The binder covers a largely helical surface on a bacterial peroxiredoxin, where aromatic and other nonpolar side chains lie between charged residues. It is an 82-residue minibinder that meets this surface mainly through its first two helices.

Target sequence: MAKKLIIIMVNTDPRNGEELGAPFFQATVAAAMDYEVDVVCTATSGQLMKKGFAEKLVVKPGSPKTVYDFIKDAHEAGAKFYCCSPNLDLFDMTADDLIPECEGIVGGAKVMEDIMEDDDVRVLTY

Starting binder sequence: SDDEEEEAKALRKLVIIVDVAEAFGDEVDKDLFEYAFERILEKYPFSADALNELLEIIEEKLRGTRFYAAARRLTLRQLRKN

A model of the two together, with the target as the first chain:
């Protein structure tokens, strides 16, 4: 059974394309290698899960692809994206505002439980 | 067939890795790229047709990048095994 990687995006400003490469590549690679991958978008990065946000961002000027295209690519590779519940209030979002690639809403308690109760889980933060 | 479907999925995963590496450039760990690329190539028994298609994608998207030499070398190594 494949091990699980939880990527917590807690220090990444989603409007700065230079900060997105490492977490997106890690998530994509781990998913492509058939590990279970959860990407928890929290703090300012929860906005990535809001309809209309990532599709207006590019990773560098002149790029033909948006940040949303890379979310779709990571999701196609097998990564599961989650929006942290405090971000809903912070960015005036409801569940209906979430992109289809978002698996759902997760709270800090569930993330803590996954990290602390499962020996096959590994955690990276960005 | 199921085998052709699994090959297409595996090839698509390599193409996605190429796309992300090309787009993010210096923010992508080259060592992680090589590790992942090699592991996926070795895990699936890619046909010569699939490997030739991957070579074309590498030439189109990675030429001139720091990922090119490793991606090309690893793919050619697998092609020689066929």
């Amino acid at each position: 059974m494949a091990k699980k990687l939880i990527i917590i995006m807690v220090n990444t400003d989603p409007r700065n394309g230079e900060e997105l490469g490492a977490p997106f590549f890690q998530a994509t690679v781990a998913a492509a290698m058939d590990y279970e991958v959860d990407v928890v978008c929290t703090a300012t990065s929860g906005q990535l899960m809001k309809k209309g946000f990532a599709e207006k961002l590019v990773v560098k000027p002149g790029s033909p692809k948006t940040v949303y295209d890379f979310i779709k690519d990571a999701h196609e590779a097998g990564a599961k994206f989650y929006c942290c519940s405090p971000n809903l209030d912070l960015f005036d979002m409801t569940a209906d505002d979430l992109i289809p690639e978002c698996e759902g809403i997760v709270g800090g308690a569930k993330v803590m439980e996954d990290i602390m109760e499962d020996d096959d889980v590994r955690v990276l933060t960005y | 067939s199921d085998d052709e479907e699994e090959e297409a999925k595996a090839l698509r995963k390599l193409v996605i890795i190429v796309d992300v590496a090309e787009a993010f450039g210096d923010e992508v760990d080259k060592d992680l790229f090589e590790y992942a690329f090699e592991r996926i190539l070795e895990k699936y028994p890619f046909s010569a047709d699939a490997l030739n298609e991957l070579l074309e994608i590498i030439e189109e998207k990675l030429r001139g990048t720091r990922f090119y030499a490793a991606a090309r070398r690893l793919t050619l190594r697998q092609l020689r095994k066929n």

Binder helix 1 runs across the target's Phe25, Phe70 and Asp73, while helix 2 covers Phe25, Val29 and Met33. All structures and outcomes here are computed, and none has been tested by experiment. Every swap is made in the binder, on the best design so far, called the template.

## Design 1: positions 20 and 33

Val20Tyr with Phe33Ile ranks worse than the starting design. Val20, in helix 1, rests on the target's Phe25 and Phe70. Tyrosine keeps these, reaches target Phe24 and Thr28, and hydrogen bonds to Thr28 and the Phe70 backbone. Ile33, in helix 2, still meets Phe25. However, the binder's Phe24 loses touch with the target's Phe24, so the larger ring may displace its neighbors.

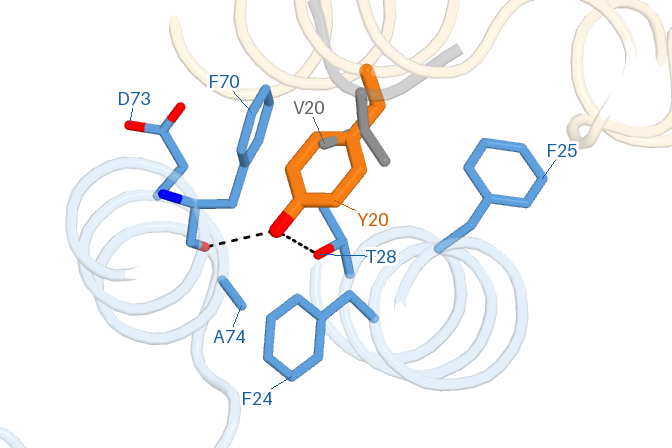
Val20Tyr near target Phe24, Phe25, Thr28 and Phe70, with the old side chain in gray, the new one in orange and target residues in blue. Throughout, dashed lines are the polar contacts of just the one model drawn; the text counts only contacts that most of the models share.

## Design 2: positions 17, 32 and 36

Ile17Leu, Leu32Gln and Ala36Val together are predicted to be deleterious. In helix 1, Ile17 spans the target's Phe25, Val29 and Ala32, whereas leucine holds only Val29. In helix 2, Gln32 trades packing on target Val29 for a hydrogen bond to Gln26, and Val36 adds Met33. Thinner coverage of the nonpolar patch may outweigh these gains.

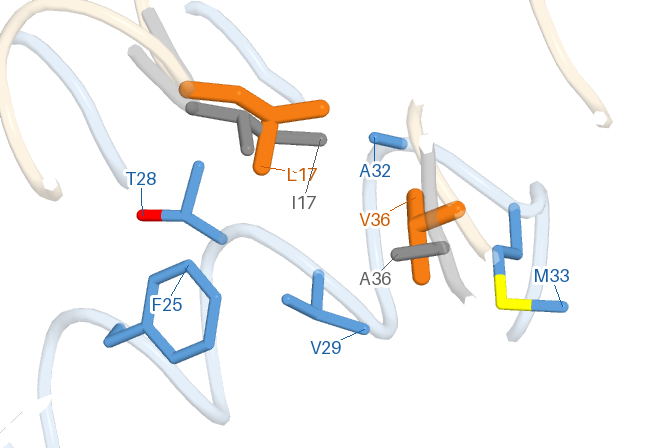
Ile17Leu and Ala36Val beside target Phe25, Val29, Ala32 and Met33.

## Design 3: positions 21 and 23

With Ala21Phe and Ala23Ser, both in helix 1, the design ranks worse. Ala21 only grazes the target's Phe25, while phenylalanine sits against Phe25 and Val29. Ser23 keeps alanine's contact with target Phe70. Meanwhile, binder Ile17 loses Phe25 and Asp19 loses its salt bridge to target Lys65. The new ring may simply compete for surface that is already covered.

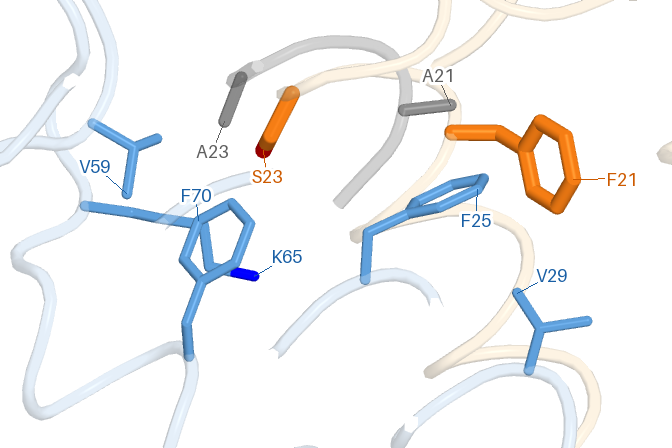
Ala21Phe and Ala23Ser with target Phe25, Val29 and Phe70.

## Design 4: positions 13 and 16

The pair Lys13Leu and Ile16Thr ranks far worse. Uncharged Leu13 touches the target's Ala32 and Ala77 but cannot keep lysine's salt bridge to Asp34. The smaller Thr16 stays on target Asp73 and lets go of Glu76, and binder Arg12 loses its salt bridge to Asp73. This stretch of helix 1 probably needs both positive charge and bulk against the acidic rim, though the swaps are not tested apart.

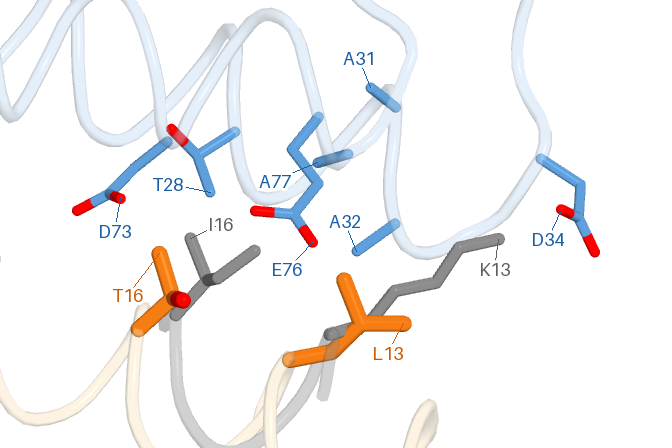
Lys13Leu and Ile16Thr facing target Ala32, Asp34, Asp73, Glu76 and Ala77.

## Design 5: position 39

Arg39Lys is predicted to be neutral. Either side chain lies from helix 2 against the target's Met33, and both offer a long carbon stem with a positive tip. The template stays as it is.

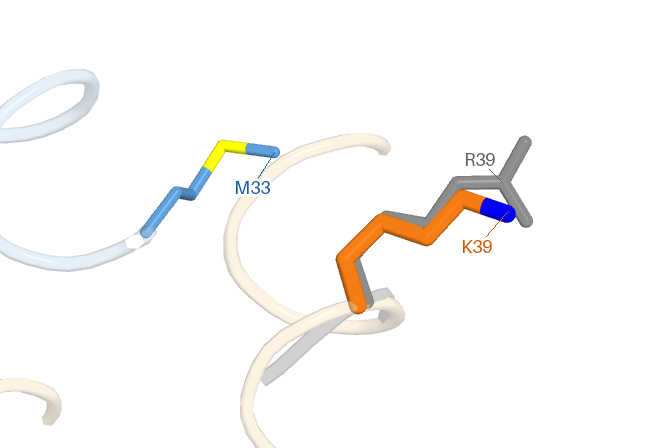
Arg39Lys next to target Met33.

## Design 6: position 32

On its own, Leu32Glu ranks worse. Leucine covers the target's Phe25 and Val29, but glutamate only brushes Phe25 and Gln26. Burying a carboxylate on nonpolar surface costs it its water, which may explain the retreat. Glutamine also loses Val29 in design 2, suggesting that this position prefers a hydrophobic side chain.

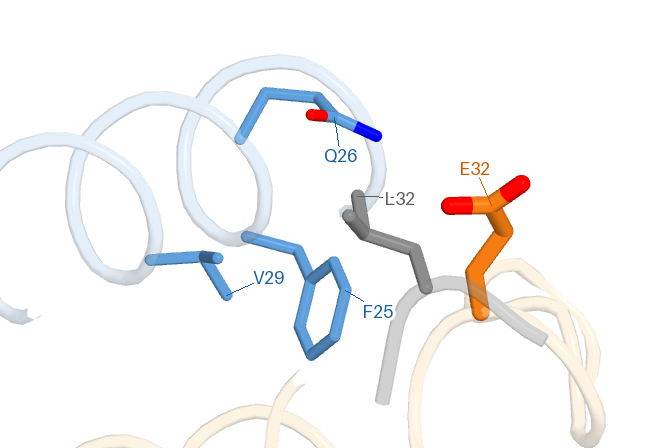
Leu32Glu near target Phe25, Gln26 and Val29.

## Design 7: position 24

Phe24Leu is predicted to be beneficial. Near the end of helix 1, phenylalanine contacts the target's Leu20, Gly21, Phe24, Val59 and Phe70. Leucine gives up Leu20 and Phe24 but picks up Phe25. Binder Asp19 also moves away from the like charge of target Asp73, although salt bridges from binder Asp19 and Arg12 are lost. The smaller side chain may let the helix settle more comfortably. This design becomes the template.

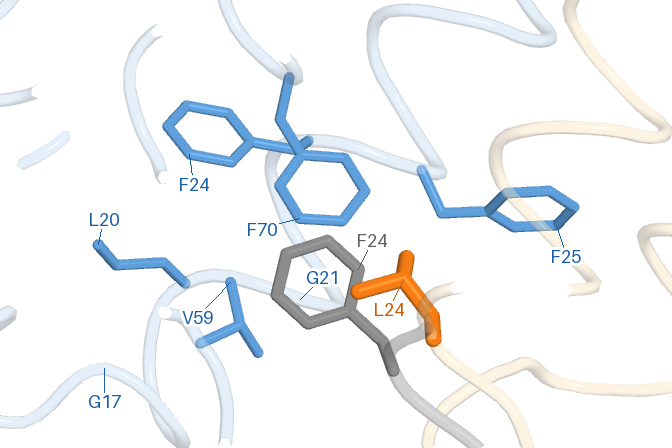
Phe24Leu among target Leu20, Gly21, Phe24, Phe25, Val59 and Phe70.

## Design 8: position 24

Leu24Asn leaves the design ranking far worse. Asparagine retains the target's Phe70 but loses Gly21, Phe25 and Val59. It resembles leucine in shape, yet its amide finds no hydrogen bond partner here, so polarity is the likely problem.

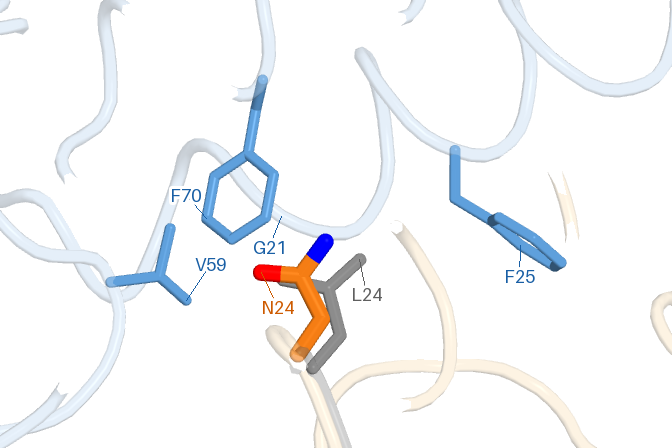
Leu24Asn with target Gly21, Phe25, Val59 and Phe70.

## Design 9: positions 33 and 40

Phe33Ala combined with Ile40Val ranks better. Both helix 2 side chains shrink yet keep their partners: Ala33 touches the target's Phe25, and Val40 its Ala32 and Met33. Binder Arg39 gains a hydrogen bond to target Tyr35 and binder Leu32 reaches Gln26, while helix 1 sheds a little packing. Less bulk may help helix 2 seat itself, but neither swap can be credited alone. Both are carried forward.

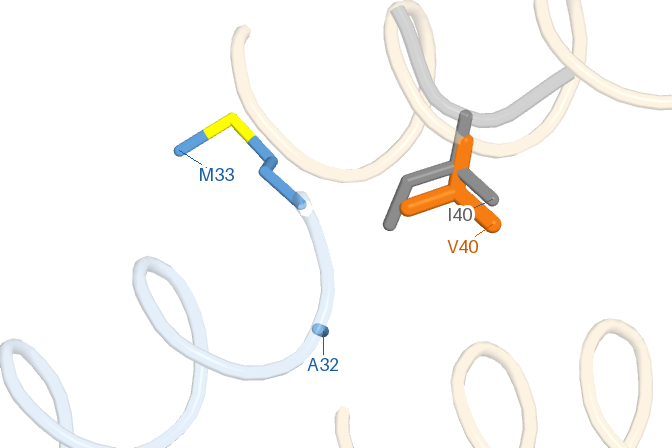
Ile40Val against target Ala32 and Met33.

## Design 10: positions 20, 31 and 82

The set Val20Gln, Asp31Pro and Asn82Gln is predicted to be beneficial. Gln20 keeps valine's packing on the target's Phe25, Phe70 and Asp73, and adds hydrogen bonds to Thr28 and Asp73. Tyrosine also bonds to Thr28 in design 1, so glutamine's slim, flexible shape may matter too. Positions 31, in helix 2, and 82, at the chain's end, have no lasting target contact before or after, but could act through the fold. All three swaps enter the template.

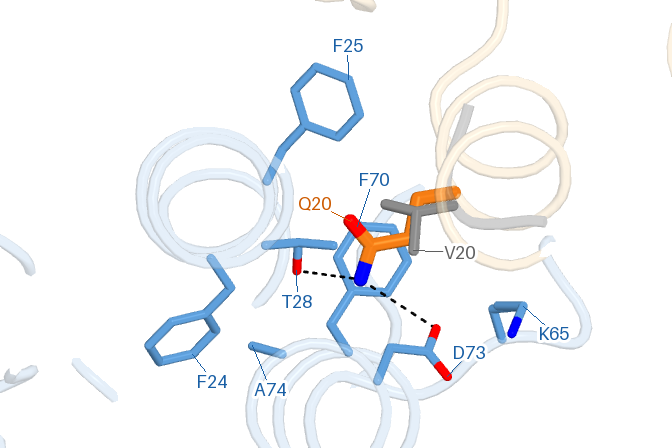
Val20Gln beside target Phe25, Thr28, Phe70 and Asp73.

## Design 11: position 39

In this template, Arg39Lys ranks about the same. Lysine keeps the contact with target Met33 but lacks arginine's hydrogen bond to target Tyr35, so that bond appears to add little. Arginine stays.

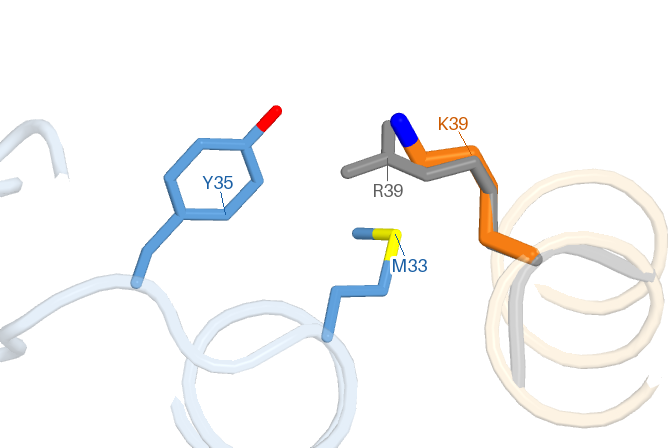
Arg39Lys with target Met33 and Tyr35.

## Design 12: positions 23, 32 and 43

Ala23Gly, Leu32Pro and Lys43Tyr are predicted to be strongly deleterious as a group. Without alanine's methyl, Gly23 only skims the target's Lys65 and Phe70. Pro32 loses target Phe25 and hardly reaches Val29, and Tyr43, in helix 2, forfeits the salt bridge to target Asp34. Glycine and proline can also destabilize helices, so any of the three could contribute.

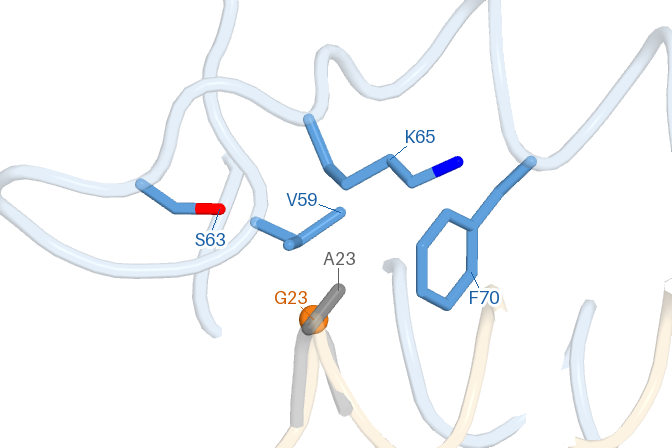
Ala23Gly near target Val59, Ser63, Lys65 and Phe70.

## Design 13: positions 20, 35 and 39

Making Gln20Asp, Tyr35Val and Arg39Val gives a design that ranks worse. Asp20 forms a salt bridge with the target's Lys65, but loses the hydrogen bonds to Thr28 and Asp73 and puts negative charge beside Asp73. Both helix 2 valines still touch target Met33, though Val39 cannot bond to target Tyr35. Repulsion is a plausible cause, as is valine's weak preference for helices.

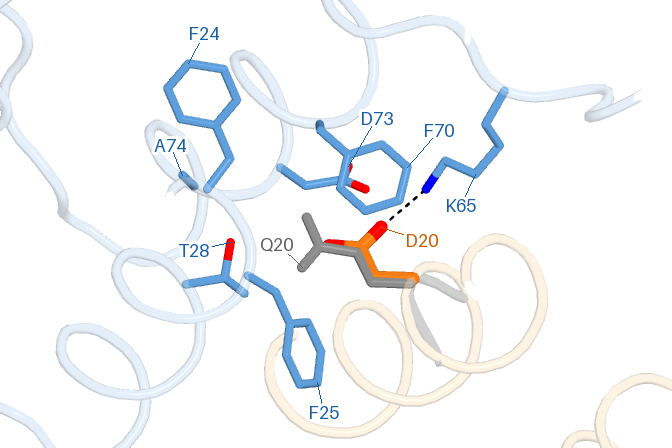
Gln20Asp among target Phe25, Thr28, Lys65, Phe70 and Asp73.

## Design 14: position 24

The single swap Leu24Val is predicted to be deleterious. Valine keeps the target's Phe70 but falls short of Gly21 and Phe25. Being nonpolar is apparently not enough here without leucine's reach.

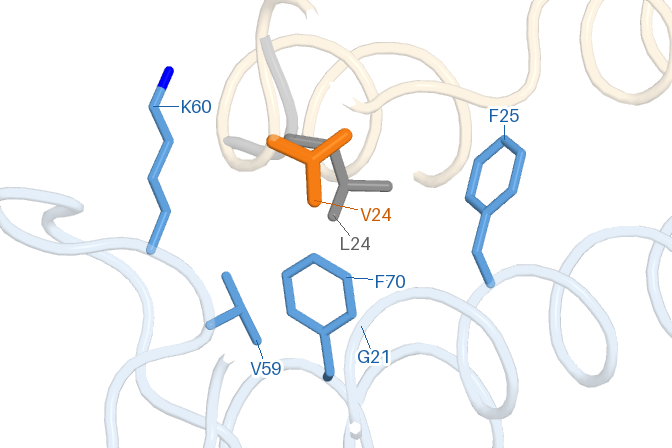
Leu24Val with target Gly21, Phe25 and Phe70.

## Design 15: position 27

Glu27Asp makes no real difference to the ranking. In the loop after helix 1, glutamate has no persistent partner, and aspartate only brushes the target's Lys60. The backbone of binder Leu24 gains a hydrogen bond to Lys60, with no evident benefit. The swap is not kept.

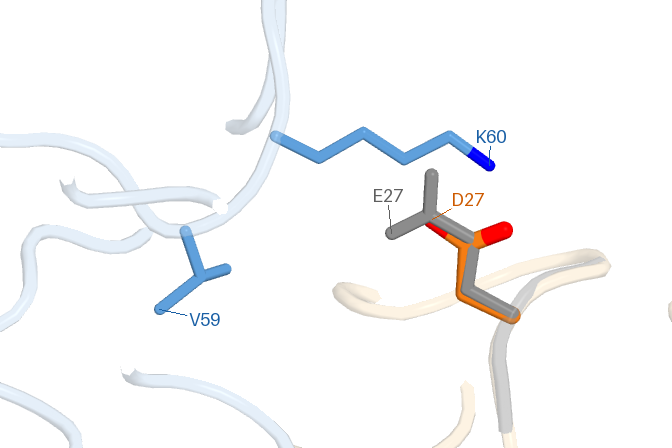
Glu27Asp near target Val59 and Lys60.

## Design 16: positions 17 and 24

Ile17Leu together with Leu24Tyr ranks far worse. Leu17 holds the target's Val29 but loses Phe25, as in design 2. Tyr24 keeps leucine's packing and hydrogen bonds to the backbone of target Gly21 and Ala22. Elsewhere, binder Gln20 loses its bond to Asp73, and binder Ala36 and Val40 come off Met33. An oversized ring may shift the binder, in keeping with leucine outranking phenylalanine, though Leu17 could share the blame.

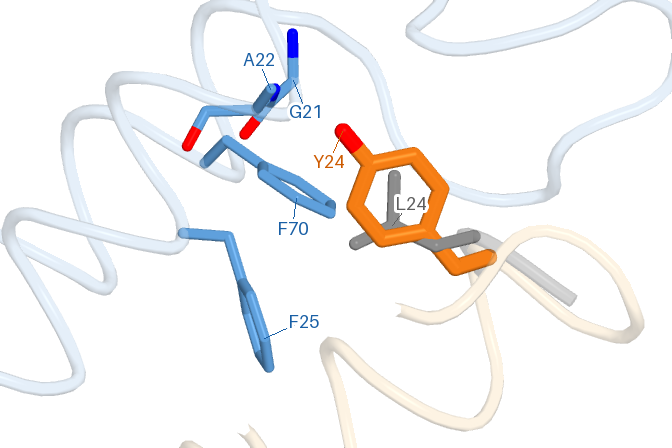
Leu24Tyr beside target Gly21, Ala22, Phe25 and Phe70.

## What the predictions favor

Design 10 is the best overall, carrying Val20Gln, Phe24Leu, Asp31Pro, Phe33Ala, Ile40Val and Asn82Gln. It ranks far better than the starting design, and its interface is predicted with confidence.

Final binder sequence: SDDEEEEAKALRKLVIIVDQAEALGDEVDKPLAEYAFERVLEKYPFSADALNELLEIIEEKLRGTRFYAAARRLTLRQLRKQ

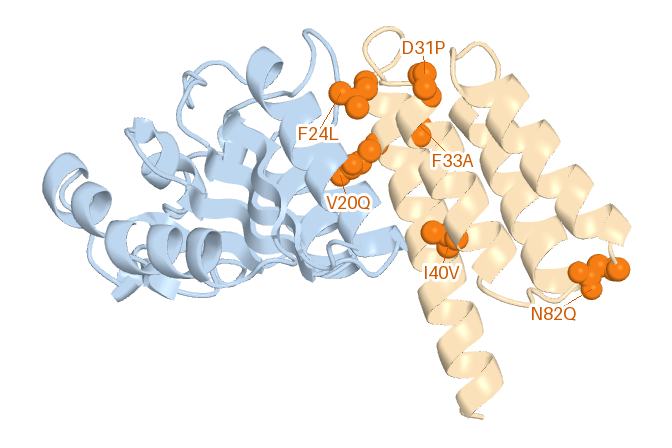
The final complex, with the target in pale blue, the binder in pale orange and side chains that differ from the start as orange spheres.

The predictions favor moderately sized aliphatic side chains over the target's Phe25, Val29 and Phe70. The clearest cases are binder Leu24, which outranks phenylalanine, valine and asparagine, and Leu32, which outranks glutamate. From combined swaps, the evidence also leans toward isoleucine at binder positions 16 and 17, alanine at 23 and 33, valine at 40, and an uncharged glutamine at 20 that can bond to target Thr28 and Asp73.

At the rim, the best model pairs binder Arg12 with target Glu76, and binder Lys13 and Lys43 with target Asp34. Binder position 39 accepts arginine or lysine, and 27 either acidic residue. The predictions argue against added aromatic bulk at binder positions 20, 21 and 24, polar groups on the nonpolar patch, negative charge beside target Asp73, and glycine or proline in place of helical side chains that touch the target.